# Side-chain choices in a minibinder against UmuC

A lone tryptophan stands out among the leucines, phenylalanines and charged residues of the site examined here on UmuC, a subunit of the error-prone, lesion bypass DNA polymerase V of Gammaproteobacteria.

Target sequence: MPVFALVDCNNFYASCEKLFRPDLKDTPVVVLSNNDGCVVARSREAKLLGIKMGVPVFQIKAEMQRHGILAFSSNYALYADLSSRVMRTLEEMAPRVEVYSIDEAFLDLTGIESAISLVEFGQKVRERIGHWIGITVCVGIAPTKTLAKLANHAAKKYPATQGVVDLTNPDRQRRLLALVPVDDVWGVGRRLSKRLNALGITTALDLANASPRAIRDQFS

Starting minibinder, 87 residues: GPEEVKRELRKKGKSEEDIFILDTYAKYTVIRLRGQAKNEGRKVTKEELKEYAKRIFEYYKDLFKEFTLEEFIELALAYLEYLDKQD

All structures were computed, and every effect on binding reflects a calculated interface score rather than a measurement.

In the starting model, binder helix 2 ran from target Trp132, past Arg85 and Asp81, to Asn75, while helix 3 met target Leu19, Phe20 and Pro22. Each variant was made from, and compared with, the best design so far, called the parent sequence.

## 1. Ile31→Leu

Ile31→Leu was predicted to boost binding greatly, and the variant became the parent sequence. Both residues, in helix 2, lay against target Ala77, Leu78 and Asp81 and formed a backbone hydrogen bond to Asn75, so the contacts did not explain the gain. Leucine lacks isoleucine's β-branch and may have suited the helix better.

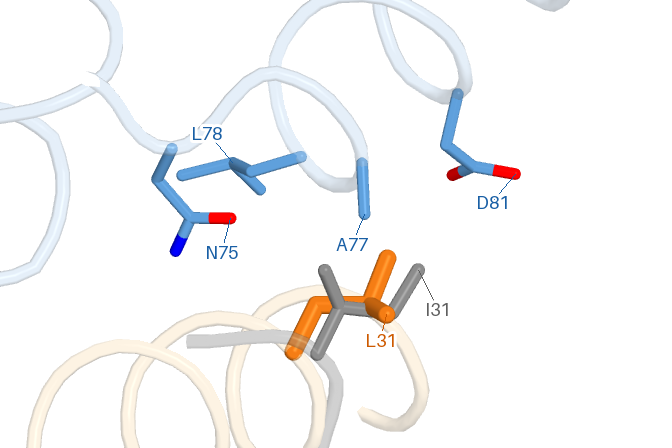
Ile31→Leu, with the old side chain in gray, the new one in orange, and target Asn75, Ala77, Leu78 and Asp81 in blue. Throughout, dashed lines are the polar contacts of just the one model drawn; only those that persist from model to model count as bonds in the text.

## 2. Arg32→Val + Leu63→Arg

Arg32→Val + Leu63→Arg was predicted to be neutral and was not retained. In helix 2, valine exchanged a salt bridge to target Glu17 for nonpolar contact with Phe20 and Leu78, and removed a positive charge near target Arg21. In helix 3, Arg63 hydrogen-bonded to the backbone of target Gly130 and His131, while binder Tyr25 gained contact with target Ile133. Gains and losses may have cancelled.

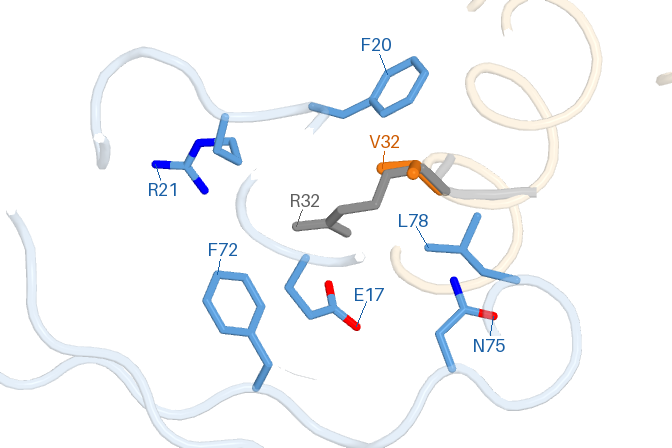
Arg32→Val beside target Glu17, Phe20, Arg21 and Leu78.

## 3. Thr29→Gly

By the score, Thr29→Gly was level with the parent sequence, which was kept. This helix 2 threonine had only grazed target Phe20, and glycine made no lasting contact, so there was apparently little to lose.

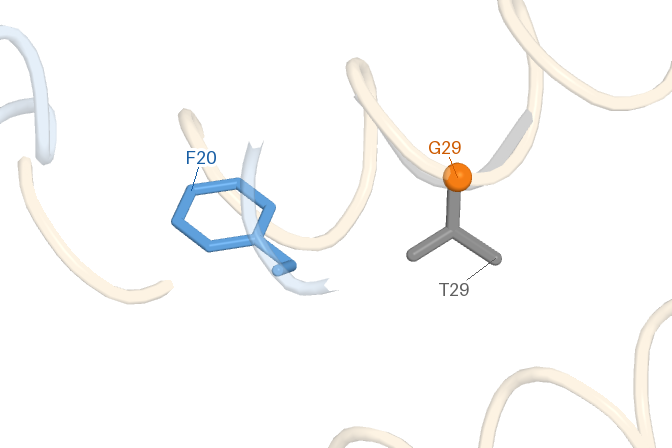
Thr29→Gly near target Phe20.

## 4. Tyr28→Gly + Arg55→Ile

The pair Tyr28→Gly + Arg55→Ile was far superior by the score, and both mutations entered the parent sequence. Tyr28, in helix 2, had rested against target Leu19, Phe20, Leu78, Leu82 and Ile133, whereas glycine only brushed Phe20 and Leu78. Position 55, in helix 3, had no persistent target contact with either side chain.

Removing an aromatic ring from a hydrophobic patch is usually costly. Here the ring may have been too bulky to let the helix settle against the target, although this variant alone could not divide the credit between the mutations.

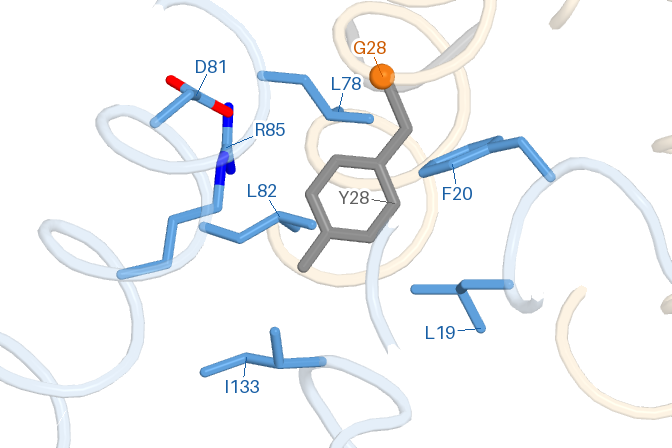
Tyr28→Gly among target Leu19, Phe20, Leu78, Leu82 and Ile133.

## 5. Leu63→Ala

Leu63→Ala was predicted to be tolerated, leaving the parent sequence unchanged. The helix 3 leucine had scarcely reached target His131, and alanine lost even that contact, consistent with a peripheral position.

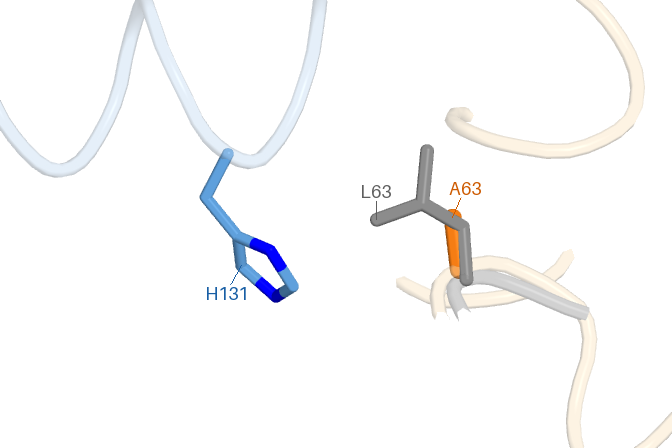
Leu63→Ala near target His131.

## 6. Thr24→Gln

The predicted effect of Thr24→Gln was neutral, and threonine stayed. From helix 2, it had touched target Arg85 and Ile133 and hydrogen-bonded to the arginine. The longer glutamine also reached Leu82 and bonded to the Ile133 backbone instead, while binder Arg32 lost its salt bridge. One set of interactions appeared to substitute for another.

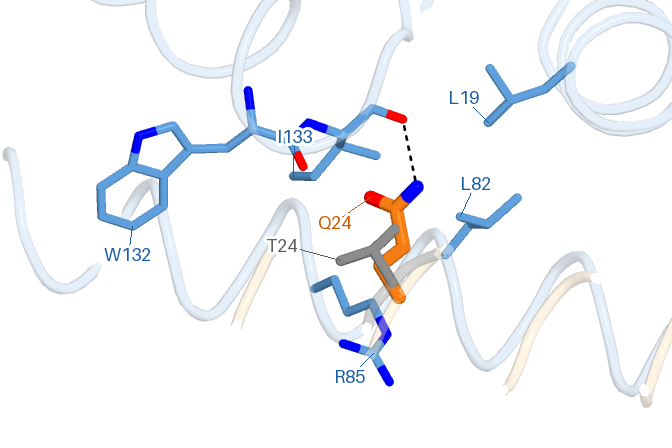
Thr24→Gln with target Leu82, Arg85 and Ile133.

## 7. Gly28→Phe

Gly28→Phe was predicted to diminish binding and was discarded. Phenylalanine recovered the former tyrosine's contacts with target Leu19, Phe20, Leu78, Leu82 and Ile133, but binder Tyr25 lost its contact with target Phe20. This single mutation isolated position 28 and supported the inference that a ring there crowded the interface, however well its chemistry matched the patch.

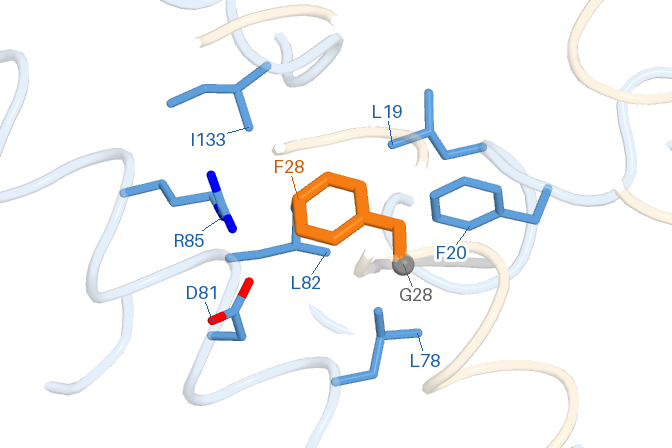
Gly28→Phe among target Leu19, Phe20, Leu78, Leu82 and Ile133.

## 8. Tyr25→Ala

Tyr25→Ala scored about the same as the parent sequence and was not adopted. The helix 2 tyrosine had leaned on target Leu19 and Phe20, whereas alanine only skimmed the latter. That aromatic packing seemed dispensable.

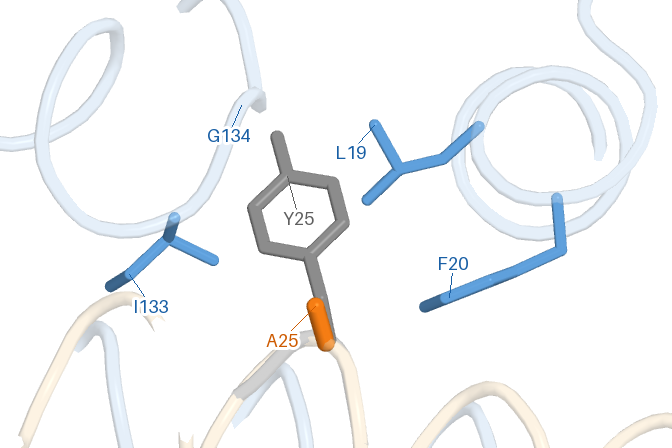
Tyr25→Ala beside target Leu19 and Phe20.

## 9. Thr24→Val + Gly28→Tyr

Together, Thr24→Val + Gly28→Tyr were predicted to be severely damaging, and neither was kept. Valine still touched target Arg85 but had no hydroxyl to bond with it. Tyrosine pressed against target Leu19, Phe20, Leu78 and Leu82 and hydrogen-bonded to the Cys16 backbone.

Elsewhere, binder Glu17 lost its hydrogen bond to target Trp132, and binder Phe20 lost contact with target Arg85. Bulk at position 28 plausibly disturbed the seating of the helix, although valine may have contributed.

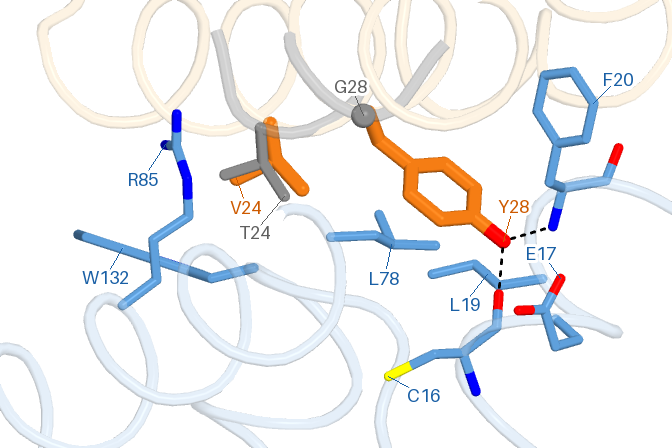
Thr24→Val + Gly28→Tyr with target Cys16, Leu19, Phe20, Leu78, Arg85 and Trp132.

## 10. Leu31→Arg + Arg32→Ala

Leu31→Arg + Arg32→Ala was predicted to be tolerated but did not replace the parent sequence. Arg31 preserved the backbone hydrogen bond to target Asn75 and the packing against Ala77 and Leu78, though not Asp81. Ala32 still touched target Phe20, which binder Tyr25 no longer did. Losing the salt bridge to target Glu17 may have been offset by relief of repulsion from Arg21.

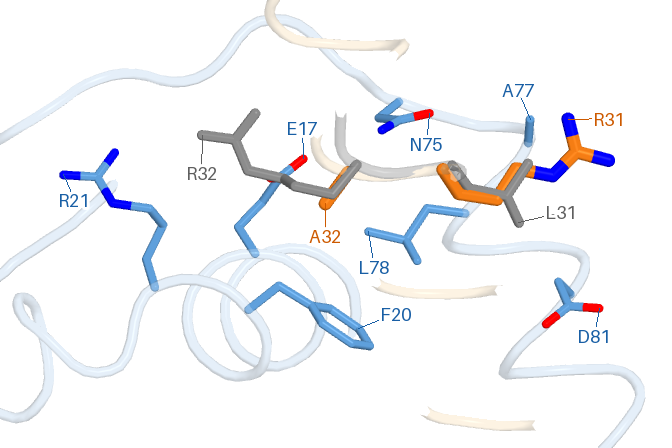
Leu31→Arg + Arg32→Ala with target Glu17, Phe20, Arg21, Asn75, Ala77 and Leu78.

## 11. Gly35→His + Tyr59→His

Neither superior nor inferior by the score, Gly35→His + Tyr59→His was set aside. Where the helix 2 glycine had hardly met target Asn75, histidine lay against it and hydrogen-bonded to the side chain and backbone of Ser73. His59, in helix 3, maintained tyrosine's contact with target Pro22. Binder Asn39 also bonded to target Ser73, but binder Arg32 lost its salt bridge. The new hydrogen bonds perhaps did little more than replace bonds to water.

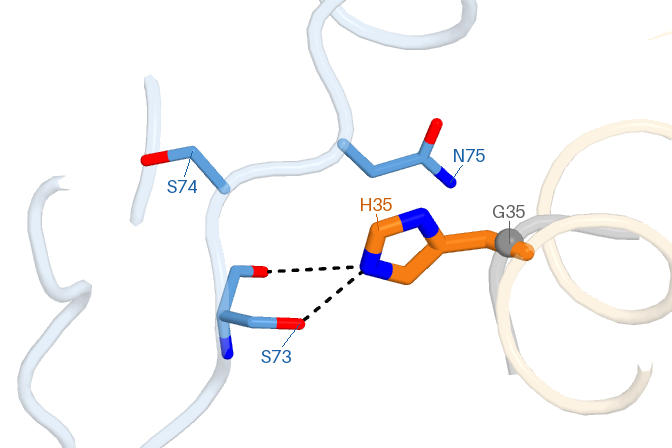
Gly35→His beside target Ser73, Ser74 and Asn75.

## 12. Lys27→Arg

Lys27→Arg was predicted to be neutral, so lysine remained. Either helix 2 side chain formed a salt bridge with target Asp81 while lying near the positive Arg85, which presumably preserved the balance of attraction and repulsion. The salt bridge of binder Arg32 was again lost without evident cost.

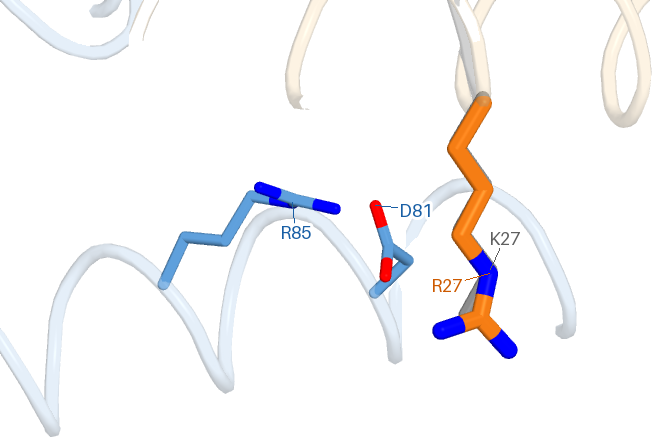
Lys27→Arg with target Asp81 and Arg85.

## 13. Ile21→Val + Thr24→Val

Predicted binding changed little with Ile21→Val + Thr24→Val, and the parent sequence stood. Val21, in helix 2, kept contact with target Trp132 but not His131. Val24 stayed against target Arg85 and Ile133 without threonine's hydrogen bond, and binder Tyr25 parted from target Phe20. Tolerance of Val24 here pointed to Tyr28 as the main liability in variant 9.

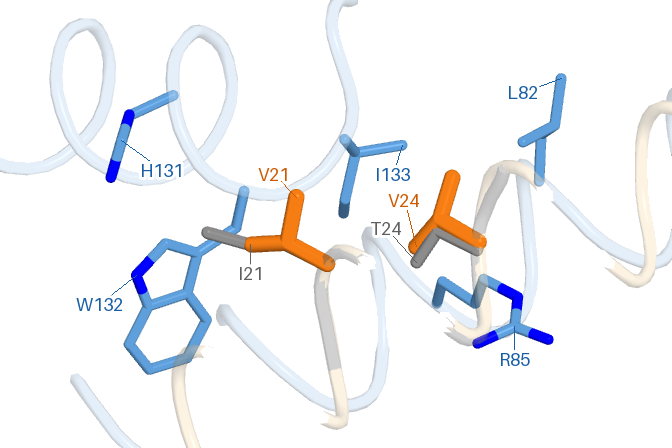
Ile21→Val + Thr24→Val with target Arg85, His131, Trp132 and Ile133.

## 14. Phe20→Ile + Arg32→Leu

The helix 2 mutations Phe20→Ile + Arg32→Leu were predicted to be tolerated and were not carried forward. The binder's phenylalanine had spanned target Arg85, Trp132 and Ile133, whereas the smaller isoleucine met only Trp132. Leu32 shed both the attractive and the repulsive charge pairing and stayed against target Phe20, although binder Tyr25 lost that contact. The remaining nonpolar packing apparently sufficed.

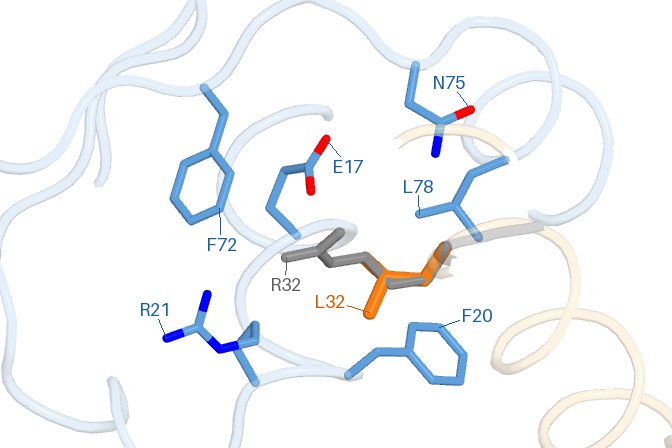
Arg32→Leu beside target Glu17, Phe20 and Arg21.

## 15. Gly35→Lys + Tyr60→Arg

Gly35→Lys + Tyr60→Arg was comparable to the parent sequence by the score and went no further. Lysine lay along target Ser73 and Asn75 and hydrogen-bonded to the Ser74 backbone, while binder Asn39 bonded to Ser73. In helix 3, Arg60 gave up tyrosine's packing on target Leu19 and its bond to that residue's backbone. Binder Arg32 also lost its salt bridge. Gains in one region may have masked losses in another.

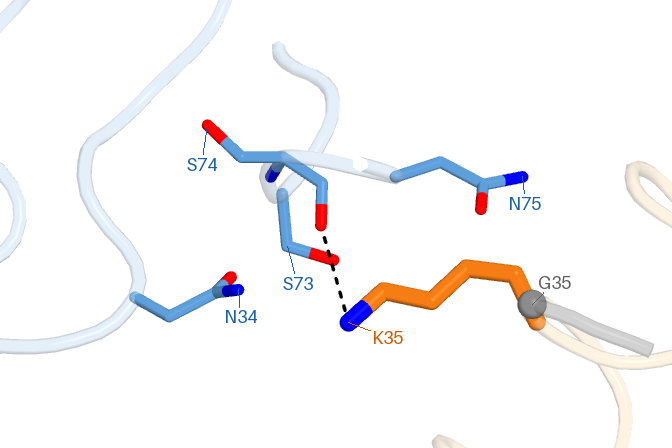
Gly35→Lys beside target Ser73, Ser74 and Asn75.

## 16. Arg32→Tyr + Leu63→Ala

For Arg32→Tyr + Leu63→Ala the prediction was neutral, and the parent sequence was kept. Tyrosine forfeited the salt bridge to target Glu17 but contacted Phe20, Arg21 and Leu78, replacing repulsion from Arg21 with a hydrogen bond. Binder Tyr25 lost its hold on target Phe20, and Ala63 stayed clear of the target. Because Leu63→Ala alone had been neutral, the exchange at position 32 was probably an even one.

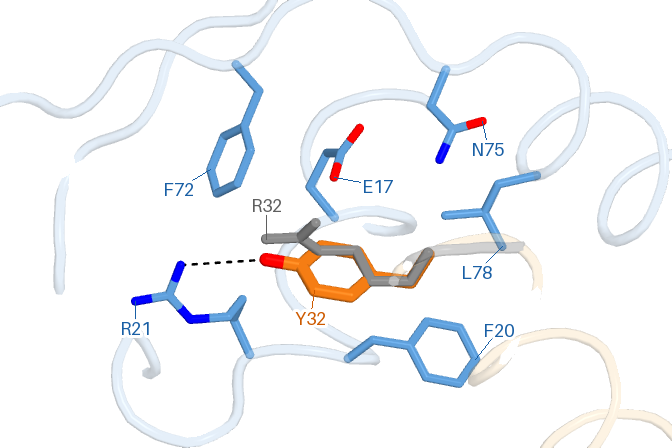
Arg32→Tyr beside target Glu17, Phe20, Arg21 and Leu78.

## 17. Leu31→Asn

Leu31→Asn was predicted to be tolerated, and leucine was retained. Asparagine lost contact with target Asp81 but kept Ala77, Leu78 and the backbone hydrogen bond to Asn75. Leucine, arginine and asparagine differ in polarity but all lack a β-branch, suggesting that shape near the backbone mattered more than hydrophobicity.

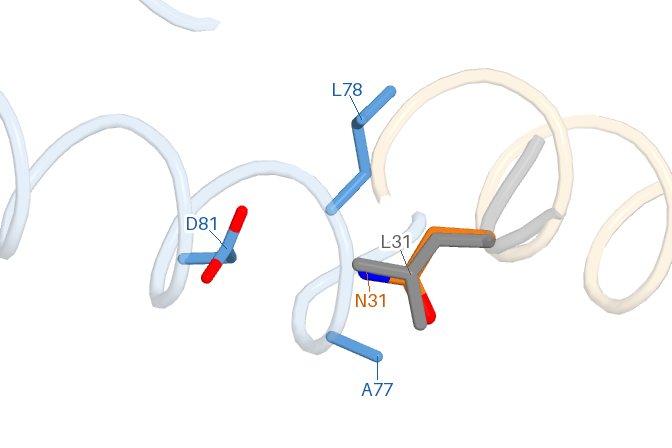
Leu31→Asn with target Ala77, Leu78 and Asp81.

## 18. Thr24→Glu

Thr24→Glu left predicted binding essentially unchanged and was not adopted. Glutamate rested against target Leu82, Arg85 and Ile133, yet lost threonine's hydrogen bond and formed no salt bridge with the arginine. Binder Glu17 also lost its bond to target Trp132, and binder Ile21 its contact with target His131. Neighbouring opposite charges did not guarantee an ion pair.

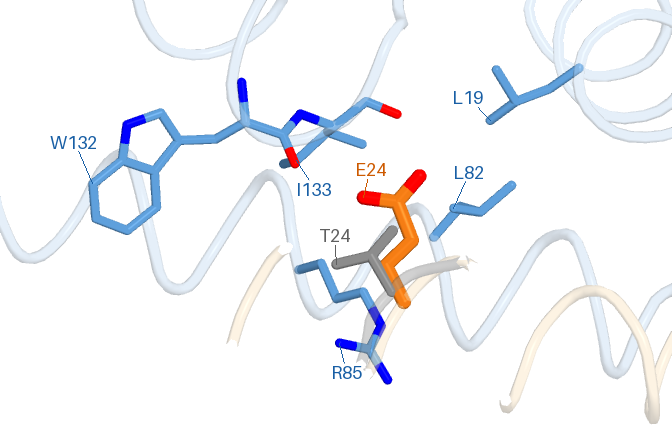
Thr24→Glu with target Leu82, Arg85, Trp132 and Ile133.

## What the target wants from a binder

The best design was variant 4, which carried Tyr28→Gly + Ile31→Leu + Arg55→Ile. It was far superior to the start by the score, and its interface was predicted with confidence.

Final sequence: GPEEVKRELRKKGKSEEDIFILDTYAKGTVLRLRGQAKNEGRKVTKEELKEYAKIIFEYYKDLFKEFTLEEFIELALAYLEYLDKQD

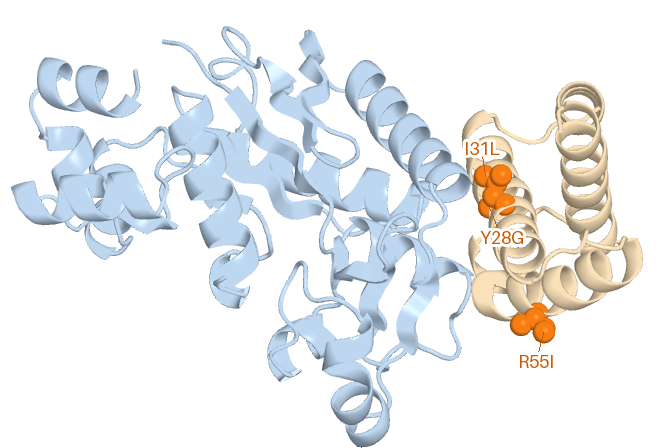
The final complex, with the target in pale blue, the binder in pale orange, and side chains that differ from the start as orange spheres.

Helix 2 carried most of the modelled interface. Binder Glu17, Phe20 and Ile21 gathered around target Trp132; binder Asp23 and Thr24 engaged target Arg85; and binder Lys27 paired with target Asp81. From helix 3, Tyr52, Ile56, Tyr59 and Tyr60 covered target Leu19, Phe20 and Pro22. Binder Glu17, Asp23, Tyr52 and Ile56 were never varied, and Ile55 was never tested alone.

The predictions most clearly favored glycine at binder position 28 and leucine at 31, where other residues without a β-branch were also tolerated. They accepted either nonpolar residue tried at 20 and 21, either positive residue at 27, and varied chemistry at 24, 32, 35 and 63, where added hydrogen bonds brought no net advantage. They disfavored isoleucine at 31 and an aromatic ring at 28, even though such a ring touched much more of the target's hydrophobic patch than glycine did.